# Designing a minibinder against an Enterococcus death-on-curing toxin

The target is a death-on-curing family toxin from an Enterococcus type II toxin-antitoxin system.

Target sequence: MVEEYNYIDIEHAIKTHDMLLEKTGGLSGIKEKGLLDSSLYHIQNDVYYPTFEEKITHLMFSIAKNHAFMDGNKRTSISLGAYFLLINGYPSWIVSKFIIDMEDLILLLVEDILSKEQFGEFLALIISENPIPDKLQLLLINSLAELQKREKERN

Starting binder, 65 residues: QKELPGPQPMLDLIDTVVEDPEKAAALKADFQARYDAIVNSGLSHDEKLKQLLDLFFEFFFAIIR

The two are predicted to dock like this:
Amino acid sequence: MVEEYNYIDIEHAIKTHDMLLEKTGGLSGIKEKGLLDSSLYHIQNDVYYPTFEEKITHLMFSIAKNHAFMDGNKRTSISLGAYFLLINGYPSWIVSKFIIDMEDLILLLVEDILSKEQFGEFLALIISENPIPDKLQLLLINSLAELQKREKERN
Amino acid sequence: QKELPGPQPMLDLIDTVVEDPEKAAALKADFQARYDAIVNSGLSHDEKLKQLLDLFFEFFFAIIR
């Protein structure tokens, strides 16, 4: 039960977010930094997050759903998730595929089309290179159709 | 107790992401040299780990951008 993972340094997480703010402008503050720090700390607790999959799912969920950041929340979430994989020895093709696949999945999460648990199921399959079961394939198709519908309604 | 991260995932990622083979080779050589310098240093294990994660951060965000 006692796997030791390499965790993201709060300093690196802040630098990632700050680099995105430099390009787009936006608000940053102590509360935003505190929320990120809290998330990075809490995932280290094996009682609540016993597997790497649960840790990375929660980290990405908490960053993406913090509305204090503008479009940078989604990018920060994906970038830090991919970095978390890399520093824990995931091979390059998984890291590269993760970045691509998370673009839509993170939007589905933020739009509340997928639950945190459903997002975590897709994430776990991606990083383990397991095929998506038929039930989840149907869920994904319907979820992407709903996202497309919402994006049309916003235009 | 934590094992230091190995260099191979970053070396492979450079090859995956960087299209120009001469640039990829230069980045891999630079990464490997700096990686080895940290691992072979007299720093404590915790200091080595921090510096390796700093190195991974630097290269990761340089190549995915």

The site is mostly helical. One target stretch supplies H12, K15, T16, M19, L20 and K23, another supplies S79, A82, Y83, L86, I87 and N88, and S92, V95, S96 and I99 follow. Loops add E4 to Y7, G89 and Y90. The binder meets this surface with its first and third helices and its terminal loops.

All structures and binding effects here are computed, not measured in a laboratory. Each mutant is built on the best design so far, the incumbent, and compared with it. Changes always refer to binder residues.

## 1. P9W

Binder P9, in helix 1, rests against target G89. P9W appears, in the prediction, to impair binding severely. No reliable bound arrangement emerges, so the contacts cannot say why, though tryptophan may be too bulky for a spot so near the target's backbone.

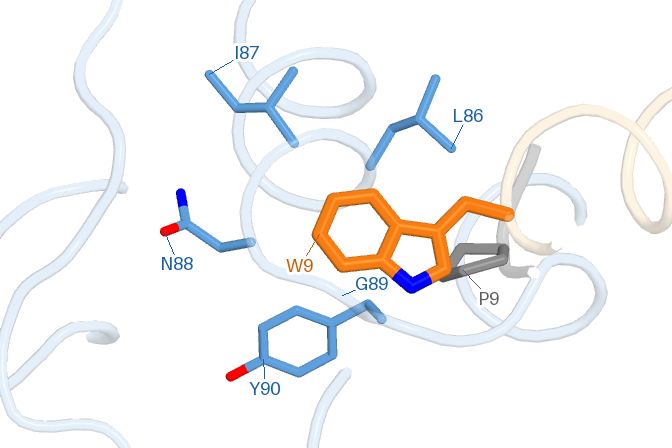
P9W near target L86 to Y90, with the old side chain gray, the new one orange and target residues blue. These views use one predicted model apiece and draw its polar contacts as dashes; the text goes by what most predictions agree on, which may be fewer bonds.

## 2. E3Y

Binder E3, in the N-terminal loop, has no lasting target contact. Scored against the target, E3Y gives a predicted gain in affinity and becomes the incumbent. Y3 makes a backbone hydrogen bond to target N6. Anchoring the loop seems to outweigh two losses: binder T16's hydrogen bond to target S92 and binder K50's salt bridge with target D9.

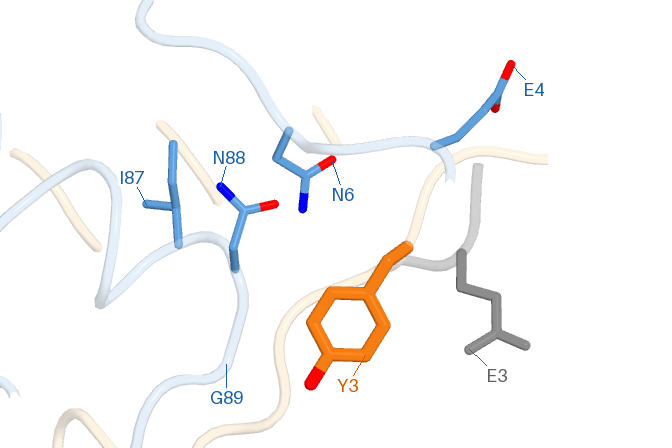
E3Y beside target E4, N6 and N88.

## 3. Y3F, F56I and F57H

Binder Y3 bonds to target N6. In helix 3, F56 lies against target L86, and F57 against target H12, K15 and Y83. With all three changed, modelled binding improves, making this the new incumbent.

F3 keeps its bond and adds packing on target N88, while I56 touches target Y83 and L86. H57 retains the old ring's contacts and hydrogen-bonds to target T16 and the backbone of target H12. A polar ring plausibly suits this partly polar patch, but the mutant cannot apportion credit.

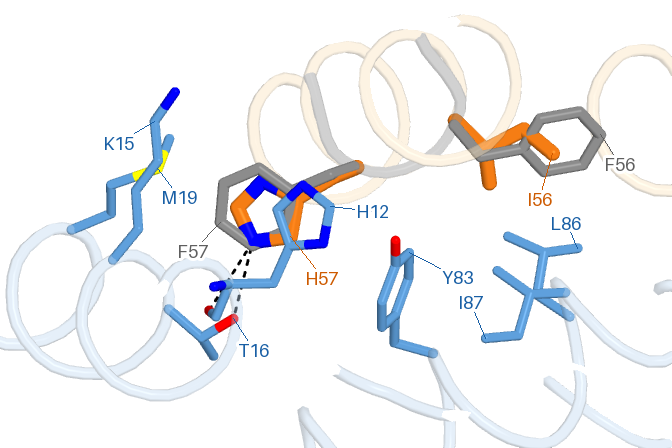
F57H and F56I among target H12, K15, T16, Y83 and L86.

## 4. F3Y

Binder F3 bonds to target N6 and leans on N88. What F3Y does is reduce predicted binding. Tyrosine keeps both contacts, so they do not explain the drop. This reversal does isolate one of the previous changes, and it favors the ring without a hydroxyl.

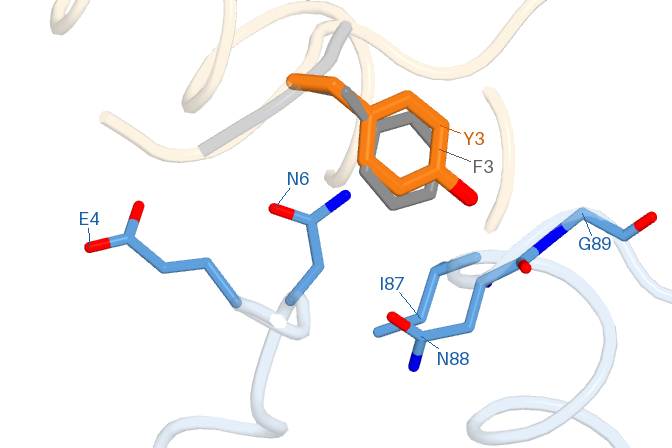
F3Y near target N6 and N88.

## 5. F61G

Binder F61, in helix 3, covers target T16, M19, S79 and Y83 and makes a backbone hydrogen bond to K23. F61G appears to weaken computed binding. Glycine only grazes target M19. Removing the side chain probably leaves this patch uncovered, and glycine also tends to destabilize helices.

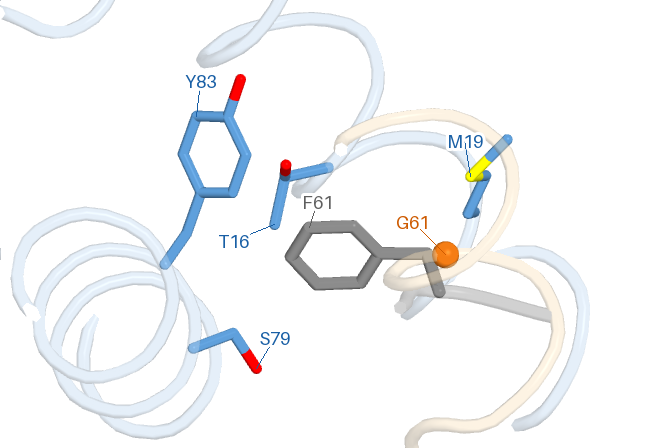
F61G facing target T16, M19, S79 and Y83.

## 6. L13Q

Binder L13, in helix 1, sits against target S92 and V95. L13Q shows essentially no change in predicted affinity, so the incumbent stays. Glutamine keeps both contacts and hydrogen-bonds to target S96. The new bond may just repay the cost of placing a polar group there.

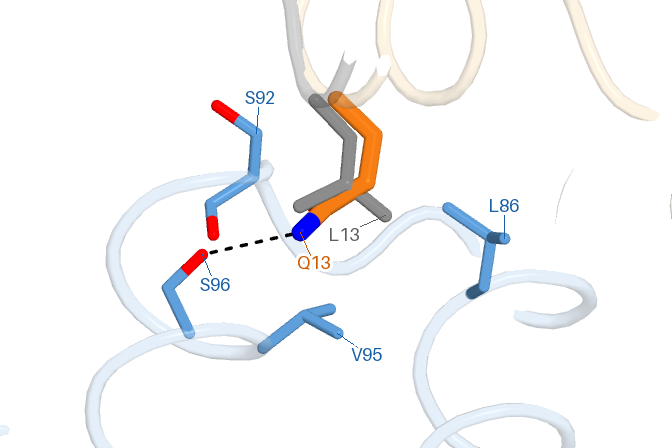
L13Q beside target S92, V95 and S96.

## 7. D12N

Binder D12, in helix 1, only brushes target S92. With D12N, modelled binding deteriorates. Asparagine touches S92 just as lightly, so the contacts offer no explanation. The lost negative charge may matter.

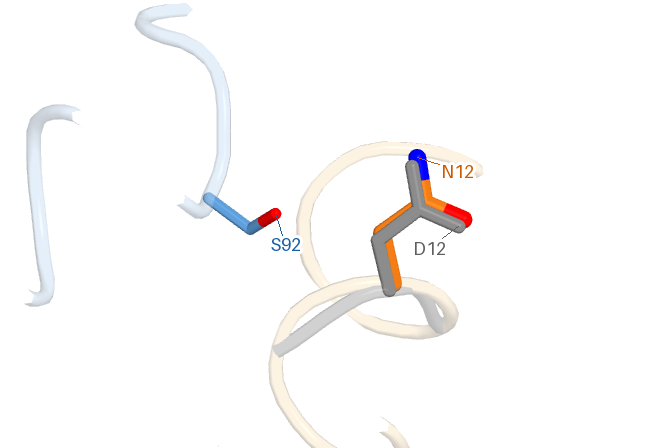
D12N near target S92.

## 8. F3P

Binder F3 holds the loop against target N6 and N88. The predicted effect of F3P is to reduce binding. Both contacts disappear. Proline lacks an aromatic ring and a backbone NH, and it restricts the chain's shape, any of which could release the loop.

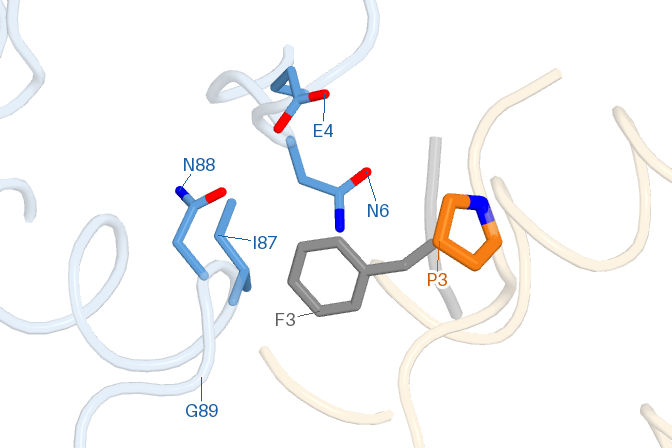
F3P near target N6 and N88.

## 9. D12H, L13H and R65Y

Binder D12 brushes target S92, and L13 rests on target S92 and V95. The binder's terminal R65 lightly touches target L20, K23 and R75. Together, the changes appear to impair modelled binding sharply. Y65 settles against target K23, but both histidines only skim the target. Looser packing at position 13 may contribute, though no change is isolated.

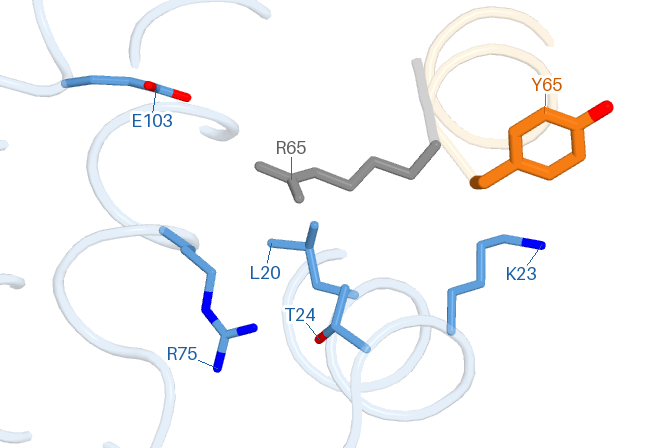
R65Y near target L20, K23 and R75.

## 10. L49M, L53I and I56V

All three positions lie in helix 3. Binder L49 grazes target N6, L53 contacts target I87 and makes a backbone hydrogen bond to Y83, and I56 meets target Y83 and L86. This mutant shows a large predicted loss in affinity, with no dependable placement on the target. The changes look conservative, but added branching near the backbone at 53 and a shorter side chain at 56 could spoil a close fit.

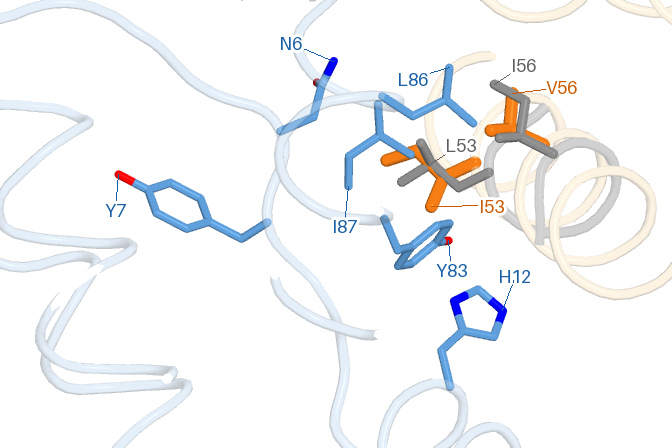
L53I and I56V near target Y83, L86 and I87.

## 11. F61H

Binder F61 spans target T16, M19, S79 and Y83. With F61H, computed binding falls below the incumbent's. Histidine touches target T16 and M19 and hydrogen-bonds to T16, but gives up S79, Y83 and the bond to K23. One new hydrogen bond apparently cannot replace the nonpolar coverage.

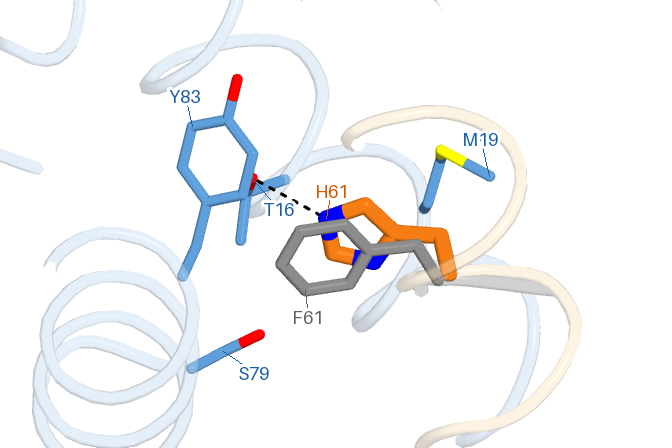
F61H facing target T16, M19, S79 and Y83.

## 12. F60I

Binder F60, in helix 3, nestles among target A82, Y83, L86 and I99. F60I is predicted to reduce binding greatly. Isoleucine keeps the first three contacts but misses I99, and binder F61 loses target Y83. A short, branched side chain probably fills this space poorly compared with a flat ring.

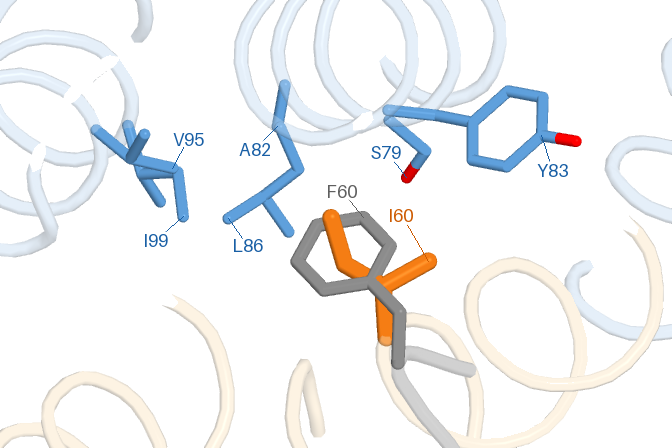
F60I among target A82, Y83, L86 and I99.

## 13. K2I, D12S and L53F

Binder K2, in the N-terminal loop, lies against target E4 and makes a backbone hydrogen bond to it. Binder D12 brushes target S92, and L53 engages target Y83 and I87. The combination appears to impair predicted binding heavily.

I2 loses the bond and only skims target E4 to N6, S12 remains marginal, and F53 keeps leucine's contacts while adding target N6. A loosened loop or crowding at 53 could each be responsible.

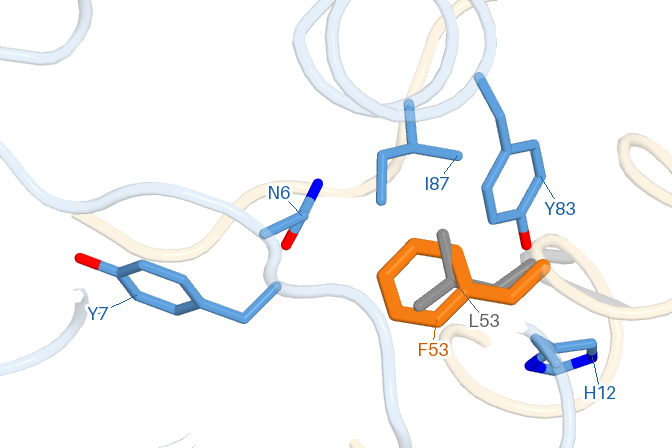
L53F near target N6, Y83 and I87.

## 14. F3Y, P9A and D12R

Binder F3 engages target N6 and N88. P9 lightly touches target L86, G89, Y90 and S92, and D12 brushes that same serine. The mutant registers a steep loss in computed affinity.

Y3 no longer packs on target N88, A9 loses its touch on G89, and R12 only grazes S92 and W93. F3Y alone costs less, so the smaller residue at 9 or the reversed charge at 12 probably adds to the damage.

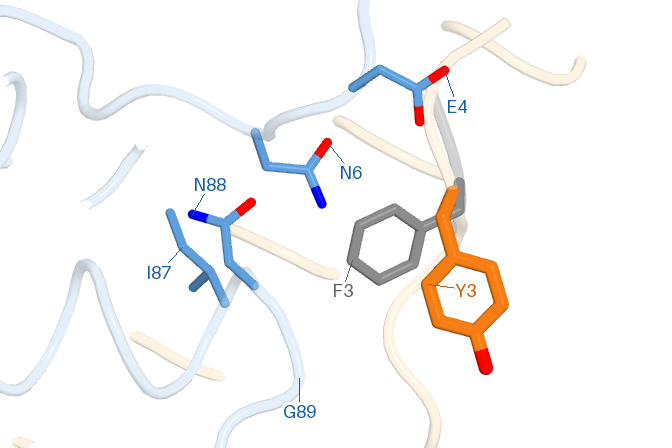
F3Y beside target N6, N88 and G89.

## 15. F60M

Binder F60 contacts target A82, Y83, L86 and I99. With F60M, modelled binding declines, though less than with isoleucine. Methionine keeps the same three contacts as isoleucine. Its flexibility may let it adapt better, while still falling short of the ring's broad face.

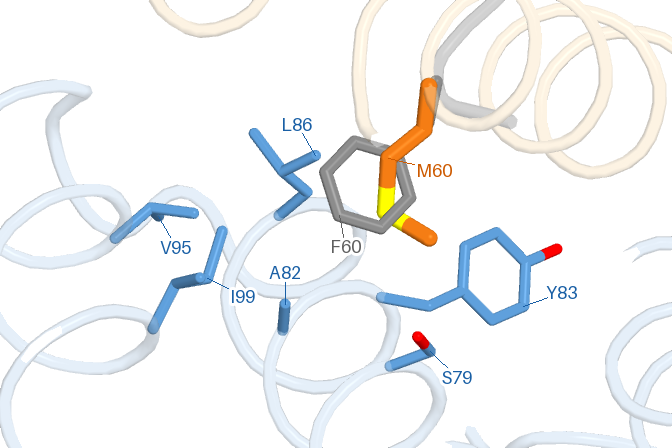
F60M among target A82, Y83, L86 and I99.

## 16. F61M

Binder F61 rests on target T16, M19, S79 and Y83, with a backbone bond to K23. F61M boosts predicted binding and becomes the incumbent. Methionine contacts target T16, M19 and now L20, giving up the rest, while binder F60 trades target I99 for S79. Unlike glycine or histidine, methionine offers a long nonpolar chain, which likely molds to the M19 and L20 surface.

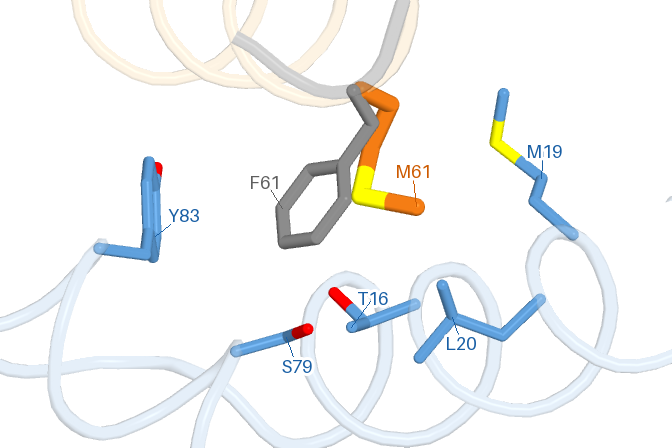
F61M facing target T16, M19 and L20.

## 17. M10I, F60H and R65S

Binder M10, in helix 1, grazes target L86. F60 contacts target S79, A82, Y83 and L86, and R65 now leans on target K23. These changes appear to weaken modelled binding.

I10 packs against target L86, H60 hydrogen-bonds to S79 but leaves A82, and S65 makes a backbone bond to K23. A polar ring in a largely nonpolar space is a plausible cost, though it is not tested alone.

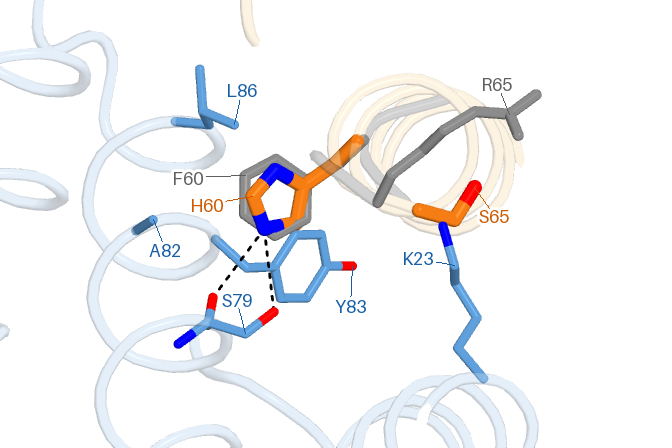
F60H and R65S near target K23, S79, Y83 and L86.

## 18. F3E, V17L and H57F

Binder F3 engages target N6 and N88, while V17 in helix 1 has no lasting target contact. H57 packs against target H12, K15 and Y83 and hydrogen-bonds to H12 and T16. The result is a predicted loss in affinity.

E3 lets go of the target, L17 stays clear of it, and F57 keeps the packing without the hydrogen bonds. The losses at both 3 and 57 may contribute.

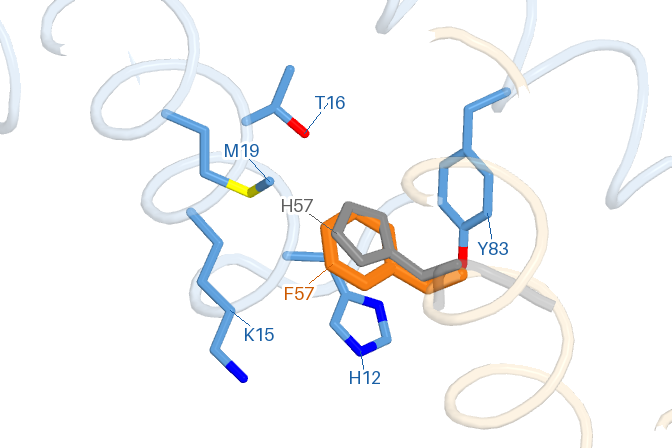
H57F among target H12, K15, T16 and Y83.

## What this target wants from a binder

The best design is mutant 16, carrying E3F, F56I, F57H and F61M relative to the start. It is predicted to bind far better than the starting binder, with a confidently modelled interface.

Final sequence: QKFLPGPQPMLDLIDTVVEDPEKAAALKADFQARYDAIVNSGLSHDEKLKQLLDLIHEFFMAIIR

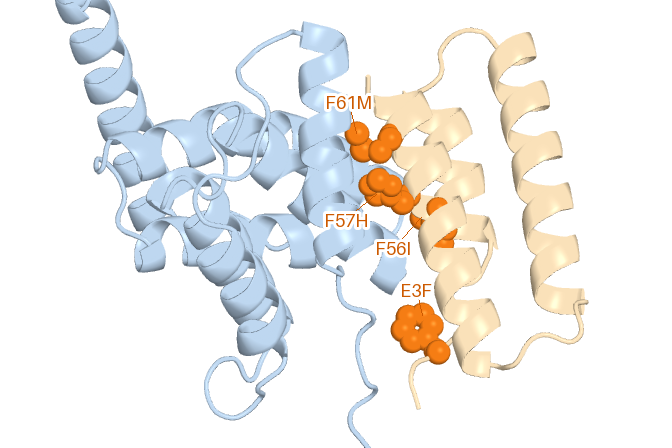
The final complex, with the target pale blue, the binder pale orange and side chains that differ from the start as orange spheres.

The predictions favor a mostly nonpolar face on binder helix 3. Position 60 prefers phenylalanine against target A82, Y83 and L86, and position 61 prefers methionine against target T16, M19 and L20. L53 and I56 cover target I87 and L86, and H57 combines packing with hydrogen bonds to target H12 and T16, although these three are only tested alongside other changes.

Elsewhere, the predictions favor phenylalanine at binder position 3, holding the loop against target N6 and N88. Position 13 accepts leucine or glutamine, and P9 and D12 are best kept despite their modest contacts.

They disfavor tryptophan at 9, proline at 3, isoleucine or methionine at 60, and glycine or histidine at 61. In these models, an extra hydrogen bond is seldom worth surrendering well-fitted nonpolar packing.